Designing a nanobody against a DinB family protein

The target is a DinB family protein from Actinomycetes, or possibly one domain of it: MLARDDVAVRPAPAVWSPLEYACHVRDVFVVFADRATLMLTEDGPRFADWDQDAAAIAGRYWEQDPHRVAEELAEQGSHLSAVFAAVPPQSWARTGLRSNGSSFTVDSLGRYLLHDVVHHVADVSG

The starting binder is a nanobody: QVQLVESGGGLVQVGGSLRLSCVVSGSEGTNWWIGWYRQAPGKRREMVADINVTATPYYAGSVKGRFTISRDNAKKTSYLQMNNVKPEDTGVYYCRLNKVNSYWGQGTQVTVSS

The site spans a target loop from E42 to W50, a helical surface that includes V30, D34 and L38, and nearby R94 and L97. The nanobody meets it with its three variable loops, CDR1 to CDR3, and with its framework. Residues are numbered sequentially along each chain, not by an antibody scheme. All structures and outcomes here are computed, and none has been measured. Each candidate edits the running best, initially the starting binder, and is compared with it.

What happens when CDR2 takes P57T+Y58E? Binding is predicted to weaken sharply. The binder's P57 has no steady contact, but its Y58 rests against target R46 and L97, and the edited nanobody has no reliable modelled position. Losing the ring is a plausible cause, though the pair cannot be separated.

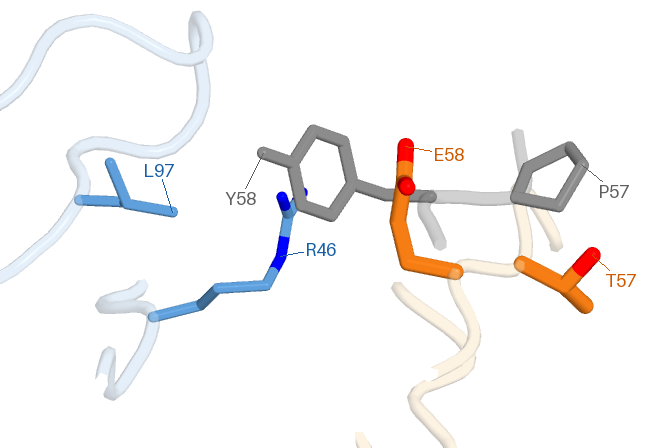
P57T+Y58E near target R46 and L97, with old side chains in gray, new ones in orange and target residues in blue, as in all close-ups. Each close-up shows one of several predicted models, with close polar atoms joined by dashes; the discussion ignores those that don't recur across predictions.

How does Y58G+S102L fare? The predicted effect is strongly negative. Glycine removes the side chain that covers target R46 and L97, while leucine adds bulk in CDR3, where serine only grazes target L38. No dependable complex emerges, and either edit could be responsible.

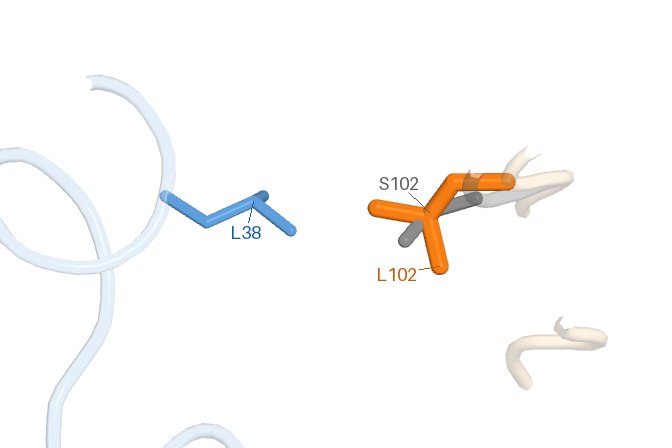
S102L near target L38, overlaid on the earlier design's pose.

What about D50E+R96Y, in CDR2 and CDR3? The pair is predicted to diminish binding greatly. Both original residues hold target R46: D50 forms a salt bridge with its side chain, and R96 hydrogen-bonds to its backbone. Lengthening the acid and replacing the arginine with a ring may disturb both holds, but the placement is too uncertain to tell.

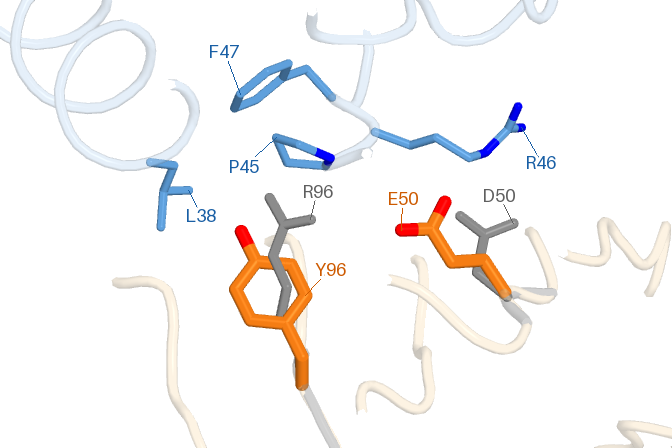
D50E+R96Y near target L38, P45, R46 and F47, overlaid on the earlier design's pose.

Where does R96G alone lead? It is predicted to weaken binding severely. Glycine has no side chain to reach the backbone of target R46, and the nanobody no longer docks convincingly. This suggests that the arginine's reach and hydrogen bonding matter, although glycine may also loosen the base of CDR3.

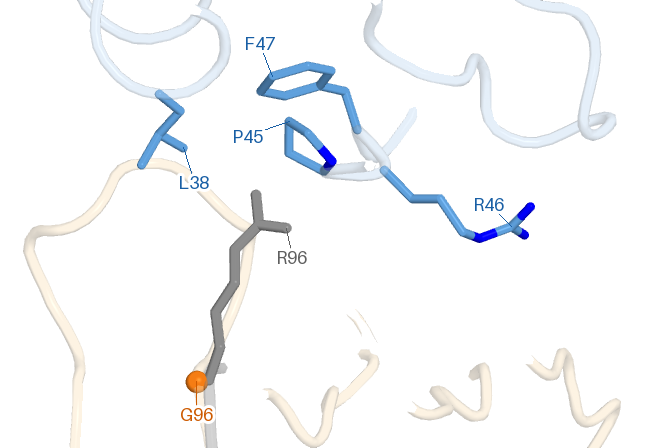
R96G near target L38, P45, R46 and F47, overlaid on the earlier design's pose.

What does N98R do in CDR3? Its predicted effect is large and negative. The binder's asparagine hydrogen-bonds to the backbone of target R46, whereas the arginine version finds no clear binding position. A long, positive side chain may fit poorly beside the binder's R96 and the target's R46, both already positive.

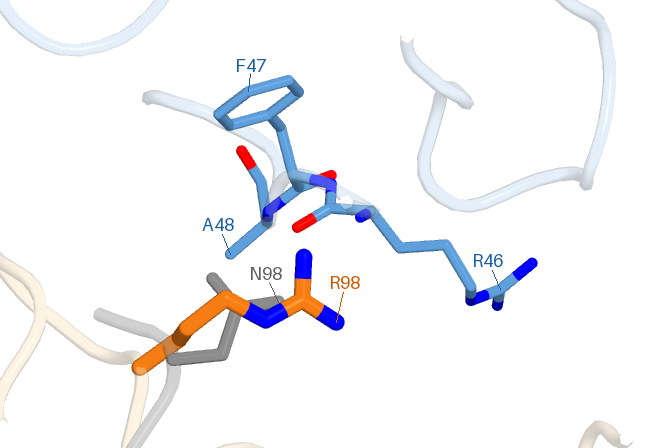
N98R near target R46, F47 and A48, overlaid on the earlier design's pose.

And Y58T by itself? Binding is predicted to weaken a great deal. Threonine keeps a hydroxyl but lacks the broad ring that lies on target R46 and L97, and the modelled complex becomes unreliable. This single edit implicates the tyrosine directly, probably because aromatic faces pack well against arginine.

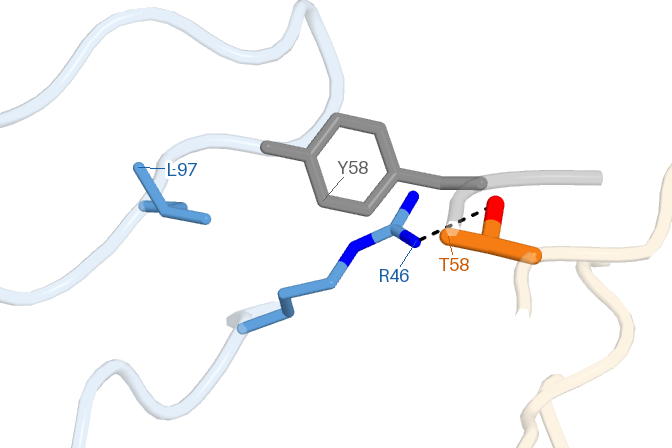
Y58T near target R46 and L97.

What comes of W33Q+N101R, in CDR1 and CDR3? The pair is predicted to strengthen binding. Tryptophan packs against target R46, A48 and S99; glutamine keeps the A48 contact and hydrogen-bonds to the backbones of R46 and A48. Meanwhile N101, which merely brushes target D34, becomes an arginine lying against target V30, and the binder's V100 also reaches V30. The gain could come from the loop, the helix or both. The two edits enter the running best.

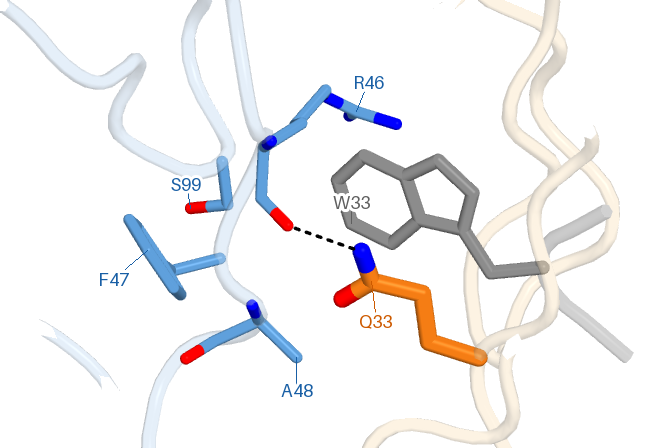
W33Q near target R46, F47, A48 and S99.

How does V100M change things in CDR3? It is predicted to boost binding. Valine touches target V30, while the longer, flexible methionine spreads across D27, V30 and V31, probably covering more nonpolar helix surface. Elsewhere, the binder's N98 gains a hydrogen bond to the backbone of target A48, and its S102 settles against target L38. M100 is carried forward.

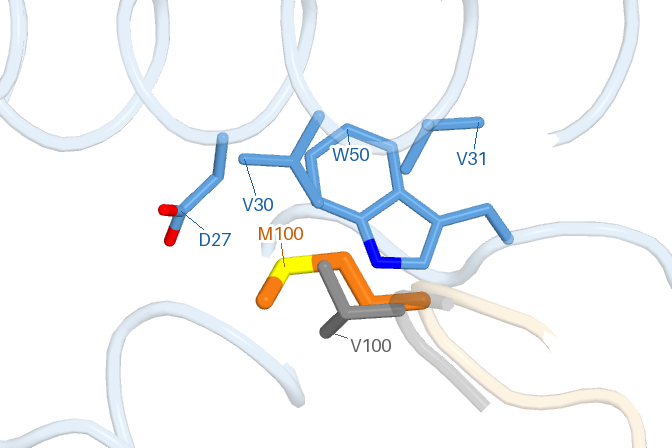
V100M near target D27, V30, V31 and W50.

What follows from Q33E+S102E? The predicted effect is heavily negative, with no trustworthy placement. Q33 hydrogen-bonds to the backbones of target R46 and A48, and S102 now hydrogen-bonds to target D34 as well as touching L38. Glutamate lacks glutamine's hydrogen bond donor, and at position 102 it would bring an acid up to an acid. Either might explain the loss.

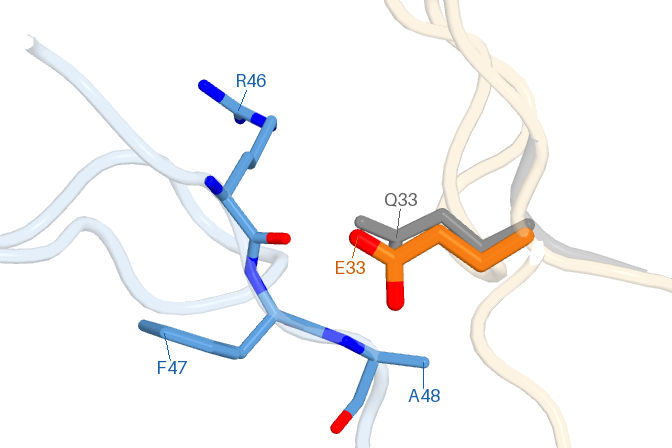
Q33E near target R46, F47 and A48, overlaid on the earlier design's pose.

What is the effect of M100G? It is predicted to diminish binding. The packing on target D27, V30 and V31 gives way to glancing contact with target V31, D34 and W50. The binder also loses D50's salt bridge to R46, N98's hydrogen bond to A48 and S102's packing on L38. Methionine therefore seems to steady the wider interface as well as covering its own patch.

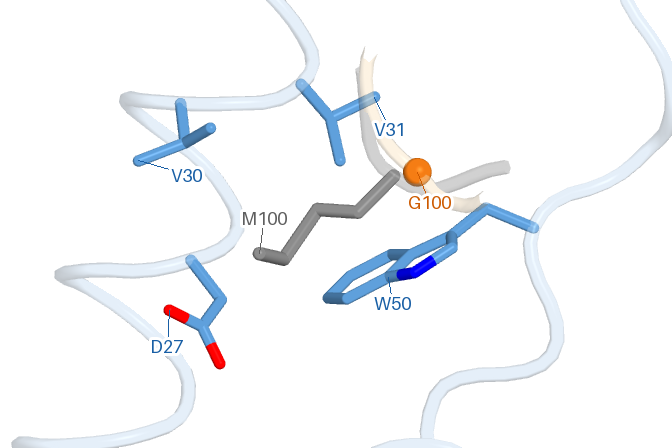
M100G near target D27, V30, V31 and W50.

How about D50Y in CDR2? Binding is predicted to weaken markedly. Aspartate packs against target R46 and pairs with its charge; tyrosine is neutral and much larger, and leaves the docking unresolved. Although a ring serves R46 well from position 58, position 50 appears to need a compact acid.

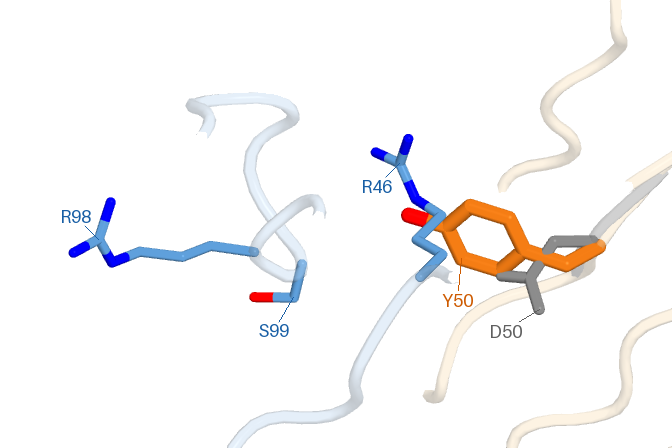
D50Y near target R46, R98 and S99, overlaid on the earlier design's pose.

What does D50L+N98L bring? The pair is predicted to diminish binding steeply. Leucine roughly matches both residues in size, but its side chain can make neither D50's salt bridge to target R46 nor a hydrogen bond like N98's to the A48 backbone. No credible complex forms, which suggests that shape alone is insufficient at one or both positions.

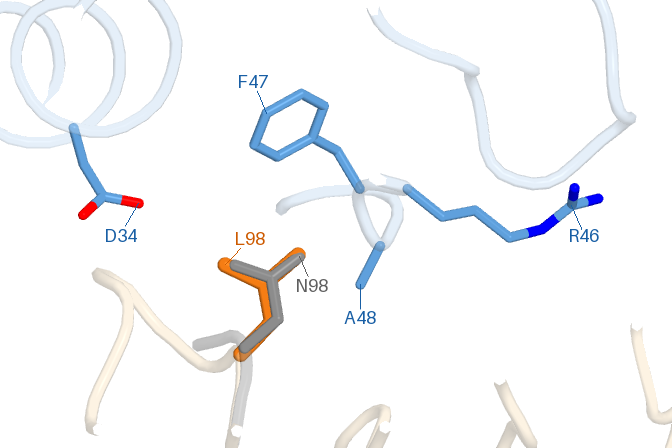
N98L near target D34, R46, F47 and A48, overlaid on the earlier design's pose.

How does the running best respond to Y58N+R101D? The predicted effect is strongly negative. Asparagine gives up the ring on target R46, and aspartate replaces an arginine that lies against target V30 and D34. Repulsion from D34 is plausible, but the binder's position is uncertain, and losing the tyrosine could account for the result by itself.

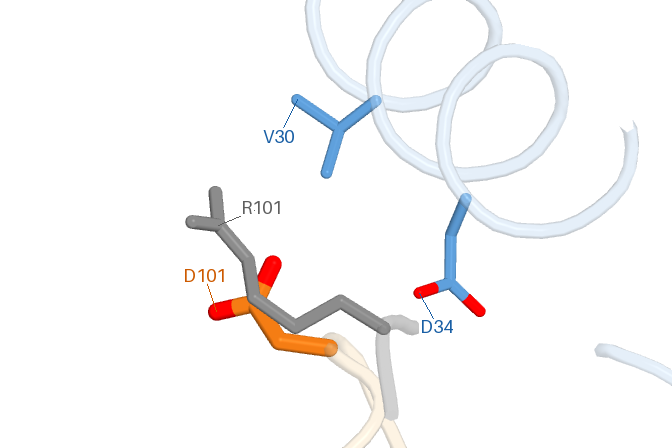
R101D near target V30 and D34, overlaid on the earlier design's pose.

What about Y58L+R96L? Binding is predicted to weaken drastically, and the nanobody cannot be placed with confidence. Y58 lies on target R46, while R96 packs against target L38 and F47 and hydrogen-bonds to the R46 backbone. Leucine offers nonpolar bulk but neither a flat ring nor a polar tip, and either absence may matter.

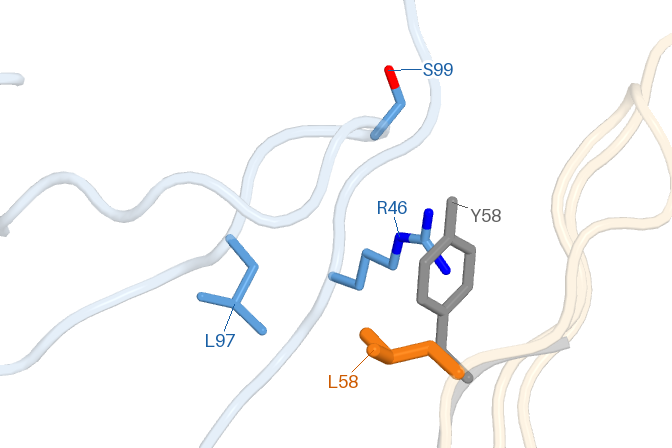
Y58L near target R46, L97 and S99.

What happens with S102H in CDR3? It is predicted to diminish binding substantially. Serine sits against target L38 and hydrogen-bonds to D34 through both backbone and side chain. Histidine can also form hydrogen bonds, yet yields no settled arrangement. Its ring may be unable to reproduce serine's close fit.

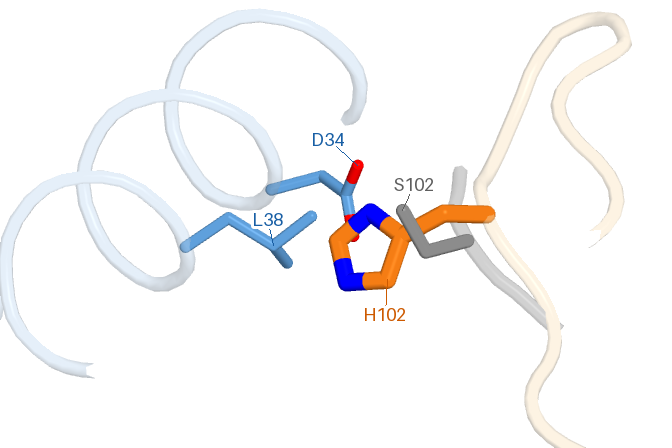
S102H near target D34 and L38, overlaid on the earlier design's pose.

Where does D50E+R101Y leave the design? The predicted effect is large and negative. Glutamate still touches target R46 but loses the salt bridge, and tyrosine packs on target V30 and D34 as arginine does, without the positive charge. The binder's Q33 also loses its hydrogen bonds to target R46 and A48, and framework R44 leaves target E42. Keeping an acid does not guarantee an ion pair, though the loss cannot be assigned to that edit alone.

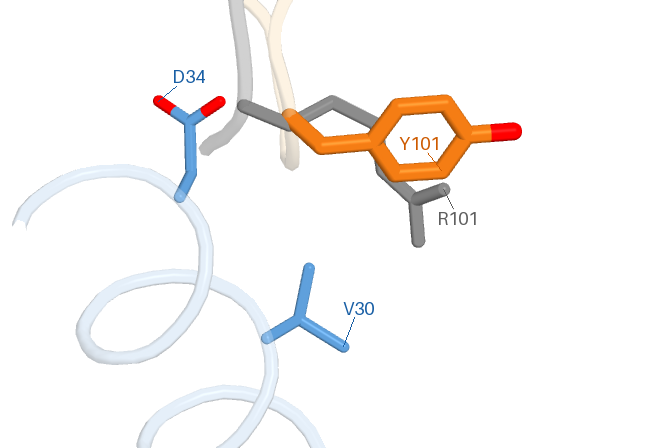
R101Y near target V30 and D34.

What results from D50P+S102A? The pair is predicted to weaken binding greatly. Proline removes the charge that pairs with target R46 and may distort the binder's backbone, while alanine removes the hydroxyl that meets target D34. Without a reliable complex, their contributions remain unclear.

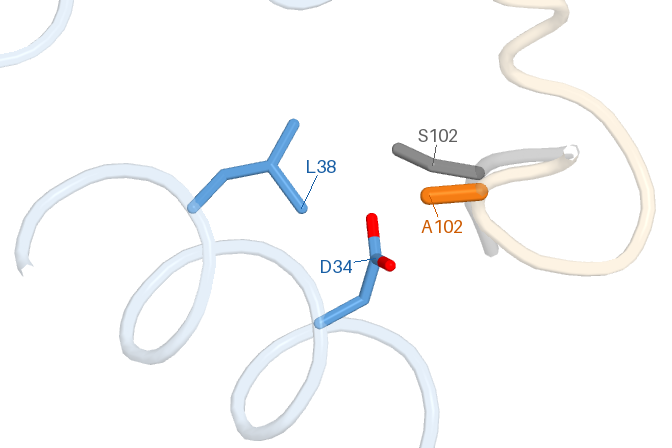
S102A near target D34 and L38, overlaid on the earlier design's pose.

And Q33A+N98E? The predicted effect is positive. Alanine gives up glutamine's hydrogen bonds and only skims target A48. Glutamate retains N98's packing on target F47 and hydrogen bond to the A48 backbone, and adds packing on A48 and a salt bridge to target R35. In the framework, Y37 gains contact with target E42, and M47 with target R46. The salt bridge is an appealing explanation, but alanine may also help by making room. Both edits join the running best.

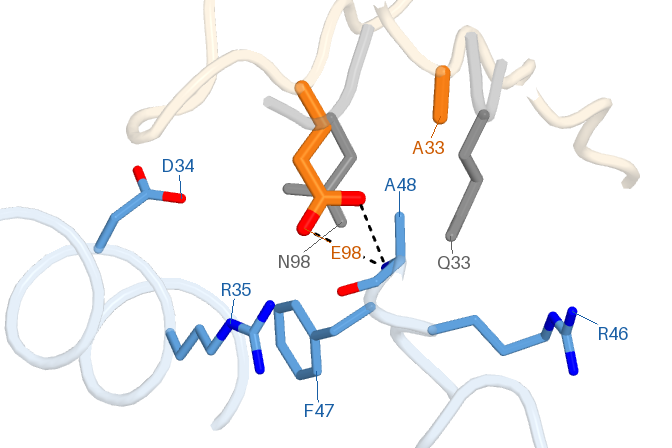
Q33A+N98E near target D34, R35, R46, F47 and A48.

What does Y58E+E98R do? Binding is predicted to weaken sharply, with no convincing placement. The pair removes the ring from target R46 and reverses the charge facing target R35, likely turning attraction into repulsion. The edits are not separated here, but both changing the tyrosine and putting arginine at position 98 have already fared badly alone.

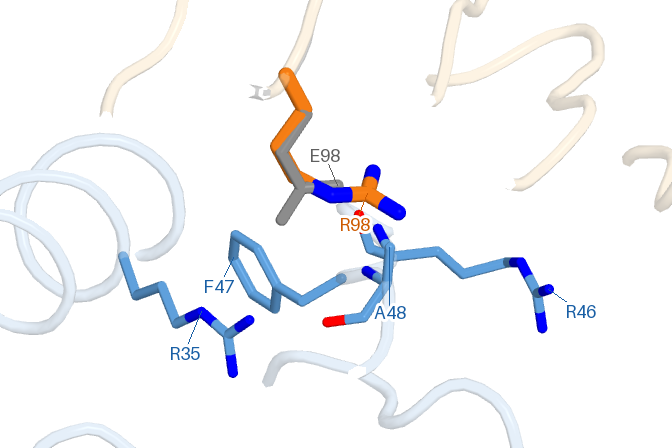
E98R near target R35, R46, F47 and A48, overlaid on the earlier design's pose.

The best design overall carries W33A+N98E+V100M+N101R. It is predicted to bind far more strongly than the start, and its interface is modelled with confidence: QVQLVESGGGLVQVGGSLRLSCVVSGSEGTNWAIGWYRQAPGKRREMVADINVTATPYYAGSVKGRFTISRDNAKKTSYLQMNNVKPEDTGVYYCRLEKMRSYWGQGTQVTVSS

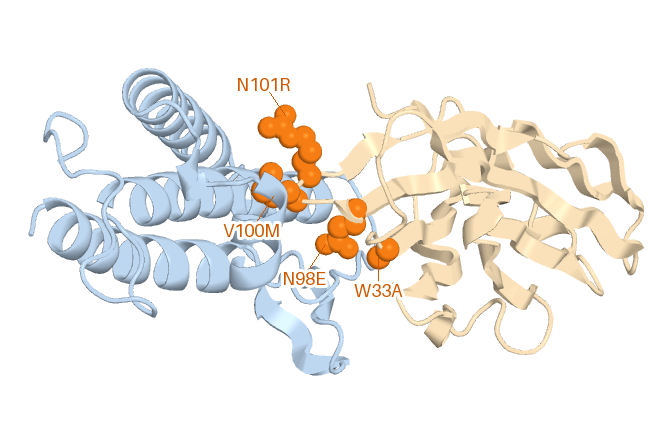
The whole final complex, with the target in pale blue, the binder in pale orange and the side chains that differ from the start as orange spheres.

The predictions favor a binder that surrounds target R46, with a short acid at position 50, a tyrosine ring at 58 and an arginine at 96 that reaches the target's backbone. At 98 they favor a polar side chain that bonds to the loop's backbone, with glutamate also meeting target R35. Position 33 can be small when paired with that glutamate.

Along the helix, they favor a long nonpolar side chain at 100, where methionine finally packs on target D27, V31 and W50, and a small hydroxyl at 102 for target D34. Arginine at 101 lies over target V30 and D34, though its benefit is never isolated. The framework contributes too: the binder's Y37, R44, R45, M47 and W104 contact the target stretch from L38 to R46, with R44 and R45 forming salt bridges to D43 and E42. These positions are left unedited, so their importance is inferred from contacts alone.

The predictions argue against replacing D50, Y58 or R96, putting a positive charge at 98, stripping the side chain from 100, or enlarging the serine at 102.